The target was a protein containing a stress responsive A/B barrel domain, from Bacteroidota.

Target sequence: MIKHIVFFRLLPGLREAGAADLLEEVSYQLGLLPALVPGILNFEICRNIAVDPKAADIVLVSEFTDTDALKAYQIHPAHLAFVEWNRNKCPKMAVADYEF

Starting antibody Fv, numbered sequentially along each chain: VH: QVQLVQSGAEVKKPGSSVKVSCKASGYTSTNVAFSWVRQAPGQGLEWIGGIRLSNGRTNYNAKFQGRVTITVDKSTTTAYMELSSLRSEDTAVYFCARGKGGNEPHYLAVWGQGTTVTVSS VL: DIQMTQSPSSLSASVGDRVTITCKASQSILPILAWYQQKPGKAPKFLIYAASTLQSGVPDRFSGSGSGTDFTLTISSLQPEDFATYFCQQYYSRQWTFGQGTKLEIK

Modelled complex:
Amino acid sequence: MIKHIVFFRLLPGLREAGAADLLEEVSYQLGLLPALVPGILNFEICRNIAVDPKAADIVLVSEFTDTDALKAYQIHPAHLAFVEWNRNKCPKMAVADYEF
Amino acid sequence: QVQLVQSGAEVKKPGSSVKVSCKASGYTSTNVAFSWVRQAPGQGLEWIGGIRLSNGRTNYNAKFQGRVTITVDKSTTTAYMELSSLRSEDTAVYFCARGKGGNEPHYLAVWGQGTTVTVSS
Amino acid sequence: DIQMTQSPSSLSASVGDRVTITCKASQSILPILAWYQQKPGKAPKFLIYAASTLQSGVPDRFSGSGSGTDFTLTISSLQPEDFATYFCQQYYSRQWTFGQGTKLEIK
């Protein structure tokens, strides 16, 4: 089993008025992926509540059977479309993958 | 098991406001969104808007922007929808609904019983 | 907004019939579509998400298919409790829209 954890953060110029609505839109579009991509075992999207200069805005916690399933997700056209759409909004800040 | 129980029927005059409540029971996750959907007599379903329980953020159908306010009380797990400047075409059954909690908040898995709002002089 | 158009608006059928209801989106919504059943005086009942995935407890005589703009709901052998109005809903956009409904009546 693979745990795939991704931290997303708004680009600096977007952290002003309207940031909260943009984060809702990003979370919404990310949340469509389980319906489009087979092999996702768990897919939890959370808003970070930490108050810290280094805090992410959105946290994804996901699970896959193995590294092959994770790779299939990462190259899936729906995932790639989300990454491209999100690139100038709330790109990934950090990622952690571990076996469990 | 989640249940949504709505407030009772309302009769209102044109130009007034109505506030409908929707109390959730049997579910306490904060990663859930409530939505409001209405149905005029003999008509289809119309989405009004929704609110995320955890942070109180709203998303409104543009048609209702400026006339609708959706709020939530986390301590009682109750959502509210207030519609102002009522007109006769606002006569409808108003439903609250929510998605399945957790990972897929994008469709309406659980529905309240509906609240009839009648707007007449 | 994404417009959802159902056809037919109504149909009559007999118990045991195979019934197909269609839903067309004004633009691609991928398979991000749900189906609901509503009986008179009742709240809608959730049936299908992601165009084809049945909600738990929904009888297997219900099926959904489609992607892009064209979607179908099929009831393989109509039962007395299936006479209702059926709605599709897109949730690809956060501006959710429903089809106008298809009323299924007993013949």
């Amino acid at each position: 089993m693979i745990k795939h954890i991704v931290f997303f953060r708004l680009l600096p110029g977007l952290r002003e008025a309207g940031a909260a609505d943009l984060l809702e839109e990003v979370s919404y579009q990310l949340g469509l992926l389980p319906a489009l991509v087979p092999g996702i075992l768990n897919f939890e999207i959370c808003r970070n509540i930490a108050v810290d200069p280094k805090a992410a805005d959105i946290v994804l916690v996901s699970e896959f059977t193995d590294t092959d399933a994770l790779k299939a997700y990462q190259i899936h056209p729906a995932h790639l479309a989300f990454v491209e759409w999100n690139r100038n909004k709330c790109p990934k800040m950090a990622v952690a993958d571990y076996e469990f | 098991q989640v249940q949504l129980v709505q407030s009772g029927a309302e009769v209102k005059k044109p130009g007034s406001s109505v506030k409908v409540s929707c109390k959730a029971s049997g579910y306490t996750s904060t990663n859930v969104a409530f939505s409001w959907v209405r149905q005029a007599p003999g008509q289809g379903l119309e989405w009004i808007g929704g609110i995320r329980l955890s942070n109180g953020r709203t998303n409104y159908n543009a048609k209702f922007q400026g006339r609708v306010t959706i709020t939530v009380d986390k301590s009682t797990t109750t959502a509210y929808m207030e519609l102002s400047s009522l007109r006769s075409e606002d006569t409808a059954v108003y439903f609250c609904a929510r998605g399945k909690g957790g990972n897929e908040p994008h469709y309406l898995a659980v529905w309240g019983q509906g609240t009839t709002v009648t707007v007449s002089s | 907004d994404i417009q959802m158009t159902q056809s037919p608006s109504s149909l009559s059928a007999s118990v045991g019939d195979r019934v197909t209801i269609t839903c067309k989106a004004s633009q691609s919504i991928l398979p991000i579509l749900a189906w609901y059943q509503q009986k008179p005086g009742k709240a809608p009942k959730f049936l299908i998400y992601a165009a084809s995935t049945l909600q738990s407890g929904v009888p297997d005589r219900f099926s959904g298919s489609g992607s892009g703009t064209d979607f179908t709901l099929t009831i393989s052998s109509l039962q007395p409790e299936d006479f209702a109005t059926y709605f599709c809903q897109q949730y690809y956009s956060r501006q959710w829209t429903f089809g106008q409904g298809t009323k299924l009546e007993i013949k």

Every structure and binding outcome here was computed, and none was measured.

## Step 1

Carrying heavy-chain N55S and E104M and light-chain Y91I, the binder was predicted to attach more firmly. Heavy-chain M104 lay against target A35, a nonpolar spot that plausibly suited methionine better than glutamate. Light-chain I91 kept a backbone hydrogen bond to target Y28 but lost contact with L32, and heavy-chain S55 gave up the hydrogen bond to target E24. No single substitution could be credited, and all three entered the parent sequence.

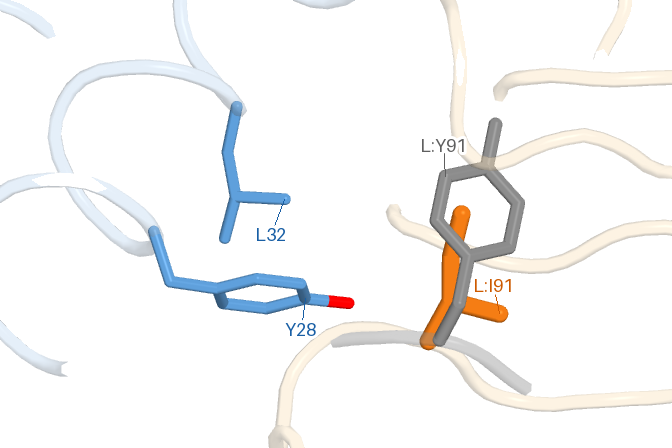
Light-chain Y91I with target Y28 and L32, showing the old side chain in gray, the new in orange and the target in blue. These views use one predicted model apiece and draw its polar contacts as dashes; the text follows the consensus of the predictions, so the two can differ.

## Step 2

Relative to the parent sequence, heavy-chain N103L with light-chain P31I and I91N strengthened the predicted association. Heavy-chain L103 traded hydrogen bonds to the target backbone for broader packing across target P34, I40, L41, N42 and F43, a largely hydrophobic patch that probably suited leucine. Light-chain positions 31 and 91 kept their contacts, while light-chain L30 now reached target L36. All three substitutions were carried forward.

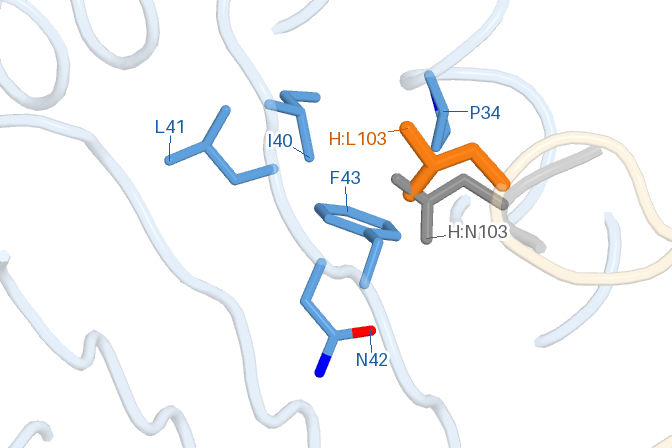
Heavy-chain N103L with target P34, I40, L41, N42 and F43.

## Step 3

Once heavy-chain M104E and light-chain I31P and N91F were in the sequence, predicted affinity was lower. Both light-chain positions kept their contacts, but heavy-chain E104 no longer rested on target P34 and A35. Glutamate is costly to remove from water, and these nonpolar residues likely offered little in return. The substitutions were discarded.

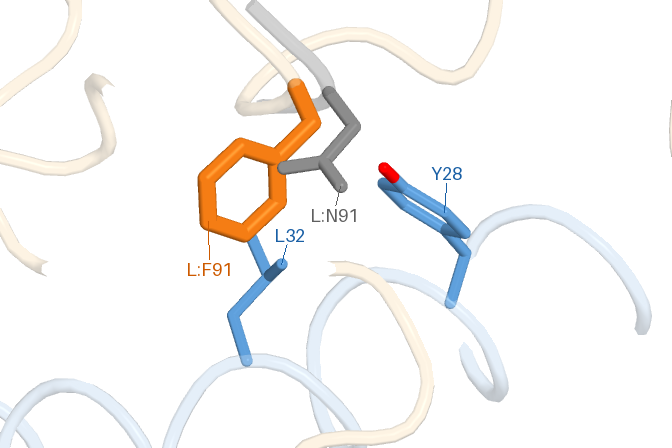
Light-chain N91F with target Y28 and L32.

## Step 4

With heavy-chain N31D and light-chain Y92H and S93R, the binder was expected to attach much less firmly. Light-chain Y92 had covered target L32 and hydrogen-bonded through its backbone to Q29; the smaller histidine only grazed them, a possible cause of the decline. Heavy-chain D31 and light-chain R93 made just marginal contact. The parent sequence stood.

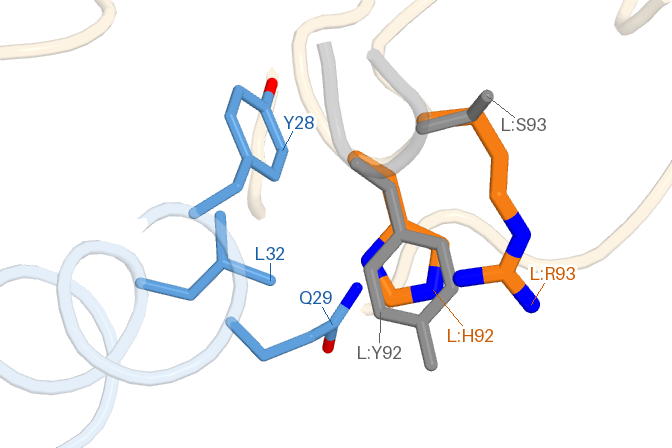
Light-chain Y92H and S93R with target Y28, Q29 and L32.

## Step 5

Compared with the parent sequence, heavy-chain H106N with light-chain N91I and R94Y greatly weakened the modelled association. Light-chain R94 had formed salt bridges with target D21 and E25, and neutral tyrosine's hydrogen bond to target E24 was probably a poor replacement. Heavy-chain R57 also lost its salt bridge to E24. The other two substituted positions still engaged target Y28. Nothing was carried forward.

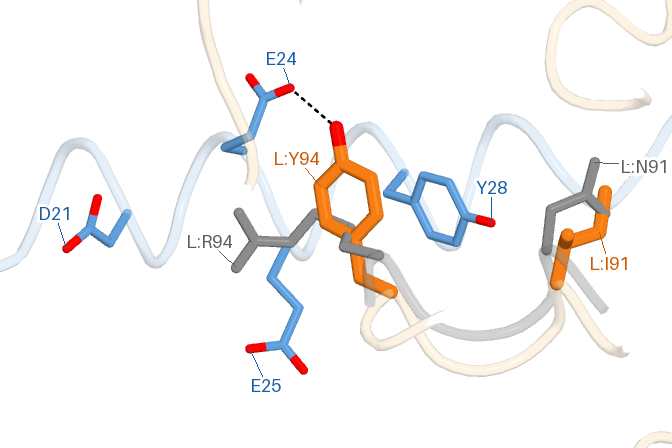
Light-chain R94Y and N91I with target D21, E24, E25 and Y28.

## Step 6

After heavy-chain H106Y and light-chain Y92V and R94N were introduced, computed affinity was much lower. Heavy-chain Y106 gained hydrogen bonds to the backbone of target S27 and Y28. However, light-chain N94 lost the salt bridges to target D21 and E25, and light-chain V92 only brushed target Q29 and L32. The losses apparently outweighed the gains, and the set was dropped.

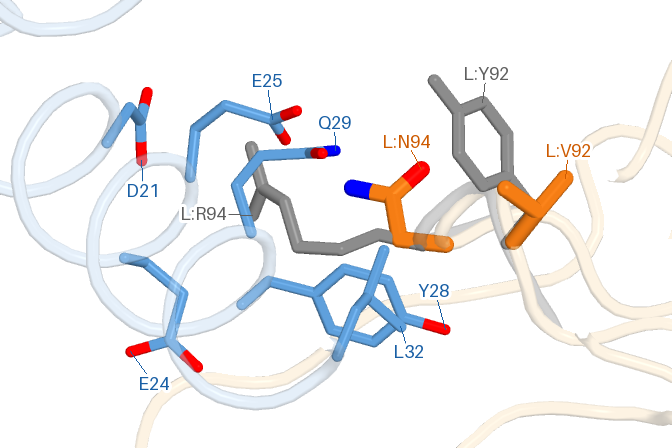
Light-chain R94N and Y92V with target D21, E24, E25, Y28, Q29 and L32.

## Step 7

Bearing heavy-chain L103Q and light-chain I31P and N91G, the binder was predicted to hold the target far less firmly. Heavy-chain Q103 left leucine's patch and merely skimmed target I45, suggesting that its polar amide fitted that surface poorly. Light-chain G91 kept the bond to target Y28, which used the binder's backbone and needed no side chain. The parent sequence was retained.

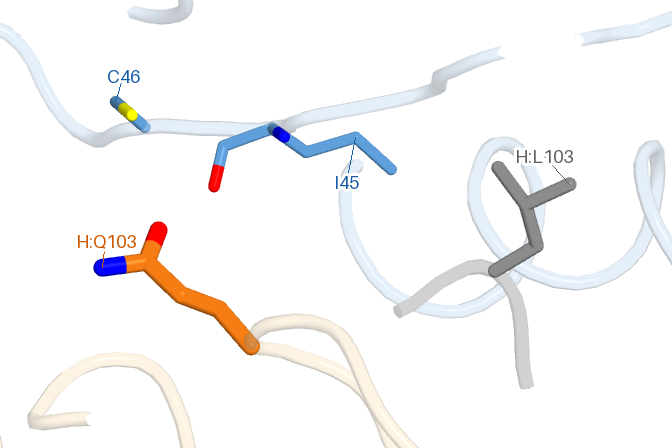
Heavy-chain L103Q with target I45 and C46, the old binder overlaid on the new pose.

## Step 8

Against the parent sequence, heavy-chain R57K and M104G with light-chain S93R sharply weakened the predicted association. Heavy-chain K57, though still positive, lost the salt bridge to target E24. Heavy-chain G104 had no side chain to cover target P34 and A35, and its neighbor L103 lost part of its own packing, perhaps because glycine loosened the loop. These substitutions were set aside.

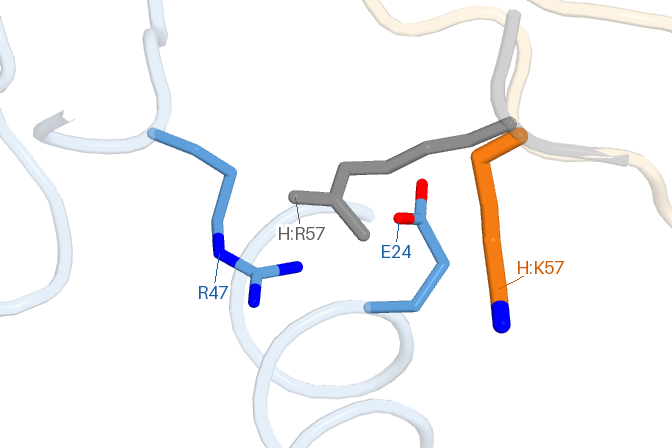
Heavy-chain R57K with target E24 and R47.

## Step 9

Once light-chain I32T, A50R and N91R were in place, expected affinity was far lower. Light-chain T32 and R91 kept their predecessors' contacts, and R50 settled against target A35, so the local contacts did not explain the result. Heavy-chain L103, however, lost target I40, N42 and F43, hinting that bulky arginines disturbed the adjacent loop. The parent sequence remained.

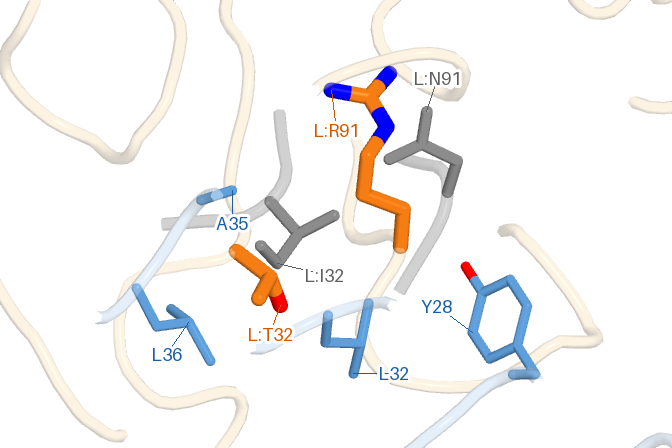
Light-chain I32T and N91R with target Y28, L32, A35 and L36.

## Step 10

Carrying heavy-chain R52I and N59T and light-chain S93D, the binder was modelled as attaching less firmly. Isoleucine removed the salt bridge from heavy-chain R52 to target E24, while the other two positions had little contact before or after. Losing a positive charge and adding a negative one probably worked against this acidic target helix. None of the three was kept.

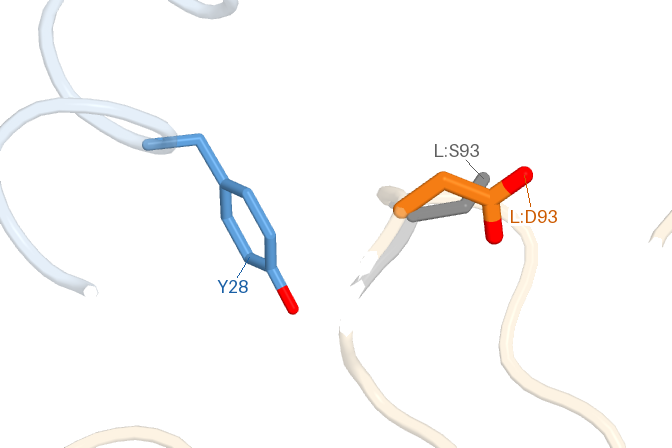
Light-chain S93D with target Y28.

## Step 11

Relative to the parent sequence, light-chain Y92R, R94S and W96L greatly weakened the computed association. On the light chain, R92 gained a hydrogen bond to target Q29 but stopped covering L32, S94 replaced its salt bridges with a hydrogen bond to target E25, and L96 lacked tryptophan's ring NH for bonding to target Y28. The new hydrogen bonds seemingly could not compensate, and the set was rejected.

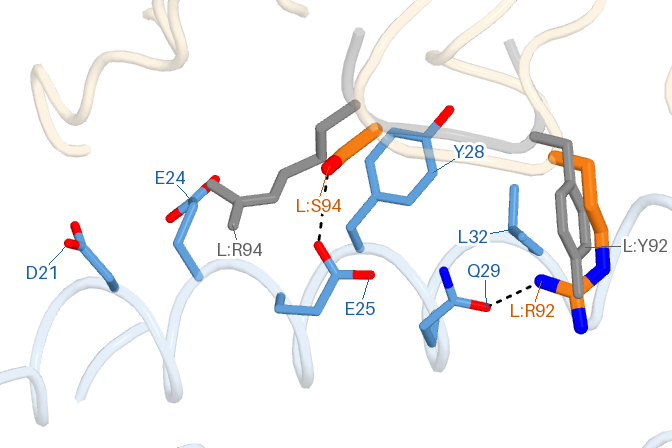
Light-chain R94S and Y92R with target D21, E24, E25, Y28, Q29 and L32.

## Step 12

With heavy-chain R52M and light-chain I31P and S93K in the sequence, predicted affinity was much lower. Uncharged heavy-chain M52 lost the salt bridge to target E24. Light-chain P31 still touched target L36, but light-chain L30 no longer did, possibly because proline constrained the loop. Light-chain K93 stayed at the edge of the interface. The parent sequence was unchanged.

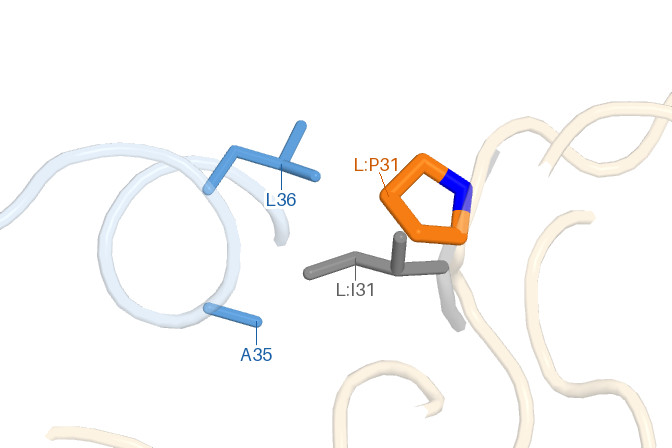
Light-chain I31P with target A35 and L36.

## Step 13

Bearing heavy-chain R57D and Y107W and light-chain R94I, the binder was expected to attach far less firmly. Heavy-chain D57 turned an unfavorable charge pairing with target R47 into a salt bridge, but now faced the like charge of target E24. Light-chain I94 lost the salt bridges to target D21 and E25, a likely further cost, and heavy-chain W107 made no lasting contact. All three were discarded.

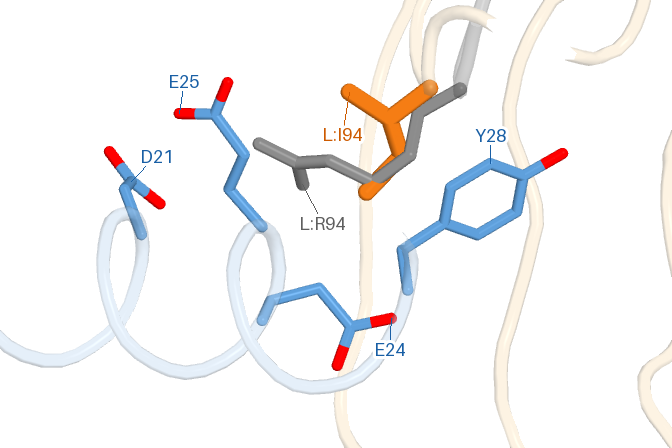
Light-chain R94I with target D21, E24, E25 and Y28.

## Step 14

Compared with the parent sequence, heavy-chain R52L with light-chain I32V and R94K severely weakened the modelled association. Light-chain K94 kept the positive charge but not the salt bridges, suggesting that spanning target D21 and E25 depended on arginine's longer reach and forked tip. Heavy-chain L52 lost target E24, although light-chain V32 added contact with target L32. These were not adopted.

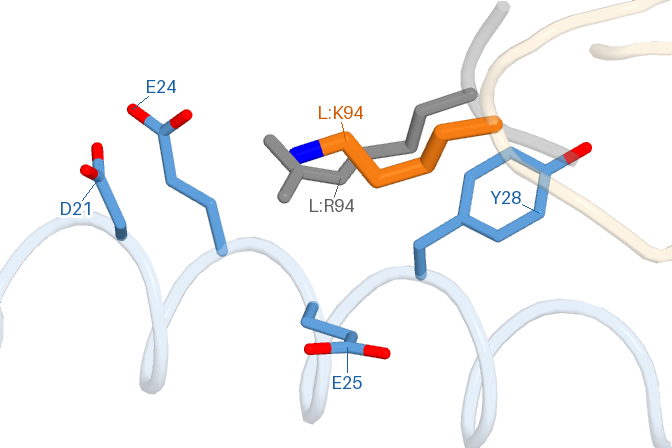
Light-chain R94K with target D21, E24, E25 and Y28.

## Step 15

Once heavy-chain L103N and light-chain I31P and S93K were present, computed affinity was far lower. Heavy-chain N103 hydrogen-bonded to the backbone of target F43 but gave up packing on I40, L41 and F43. The two light-chain substitutions had also accompanied a large drop in step 12, so asparagine could not be singled out. The parent sequence was kept.

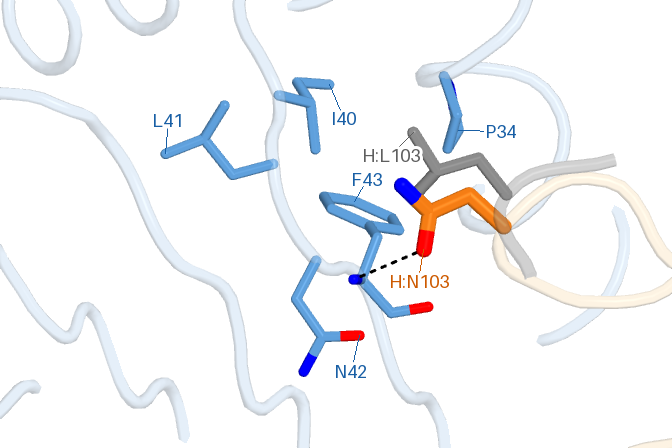
Heavy-chain L103N with target P34, I40, L41, N42 and F43.

## The resulting design

The best design came from step 2, with heavy-chain N55S, N103L and E104M and light-chain P31I and Y91N relative to the start. Its predicted binding was far better than that of the starting Fv, and its interface was modelled with moderate confidence.

Final sequence: VH: QVQLVQSGAEVKKPGSSVKVSCKASGYTSTNVAFSWVRQAPGQGLEWIGGIRLSSGRTNYNAKFQGRVTITVDKSTTTAYMELSSLRSEDTAVYFCARGKGGLMPHYLAVWGQGTTVTVSS VL: DIQMTQSPSSLSASVGDRVTITCKASQSILIILAWYQQKPGKAPKFLIYAASTLQSGVPDRFSGSGSGTDFTLTISSLQPEDFATYFCQQNYSRQWTFGQGTKLEIK

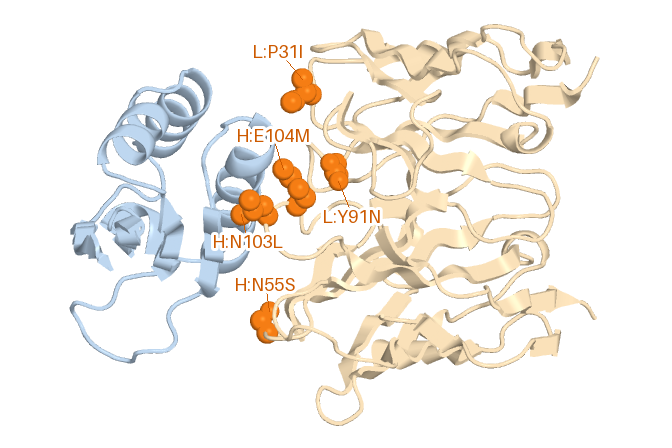
The final complex, with the target in pale blue, the binder in pale orange and side chains differing from the start as orange spheres.

The predictions favored arginines facing the target's acidic helix: light-chain R94 at target D21 and E25, and heavy-chain R52 and R57 at target E24. They also favored nonpolar side chains on the hydrophobic surface, with heavy-chain L103 over target P34 and I40 to F43, heavy-chain M104 over target P34 and A35, and light-chain L30, I31 and I32 around target L36. Aromatic heavy-chain H106 and light-chain Y92 and W96 engaged the region of target Y28, Q29 and L32, while light-chain position 91 kept its backbone bond with every residue tried.

The predictions argued against replacing those arginines, even with lysine, placing polar residues or glycine at the heavy-chain 103–104 pair, restoring proline at light-chain 31, or exchanging light-chain Y92. Because substitutions always came in groups, each preference remained an inference from shared outcomes and contacts.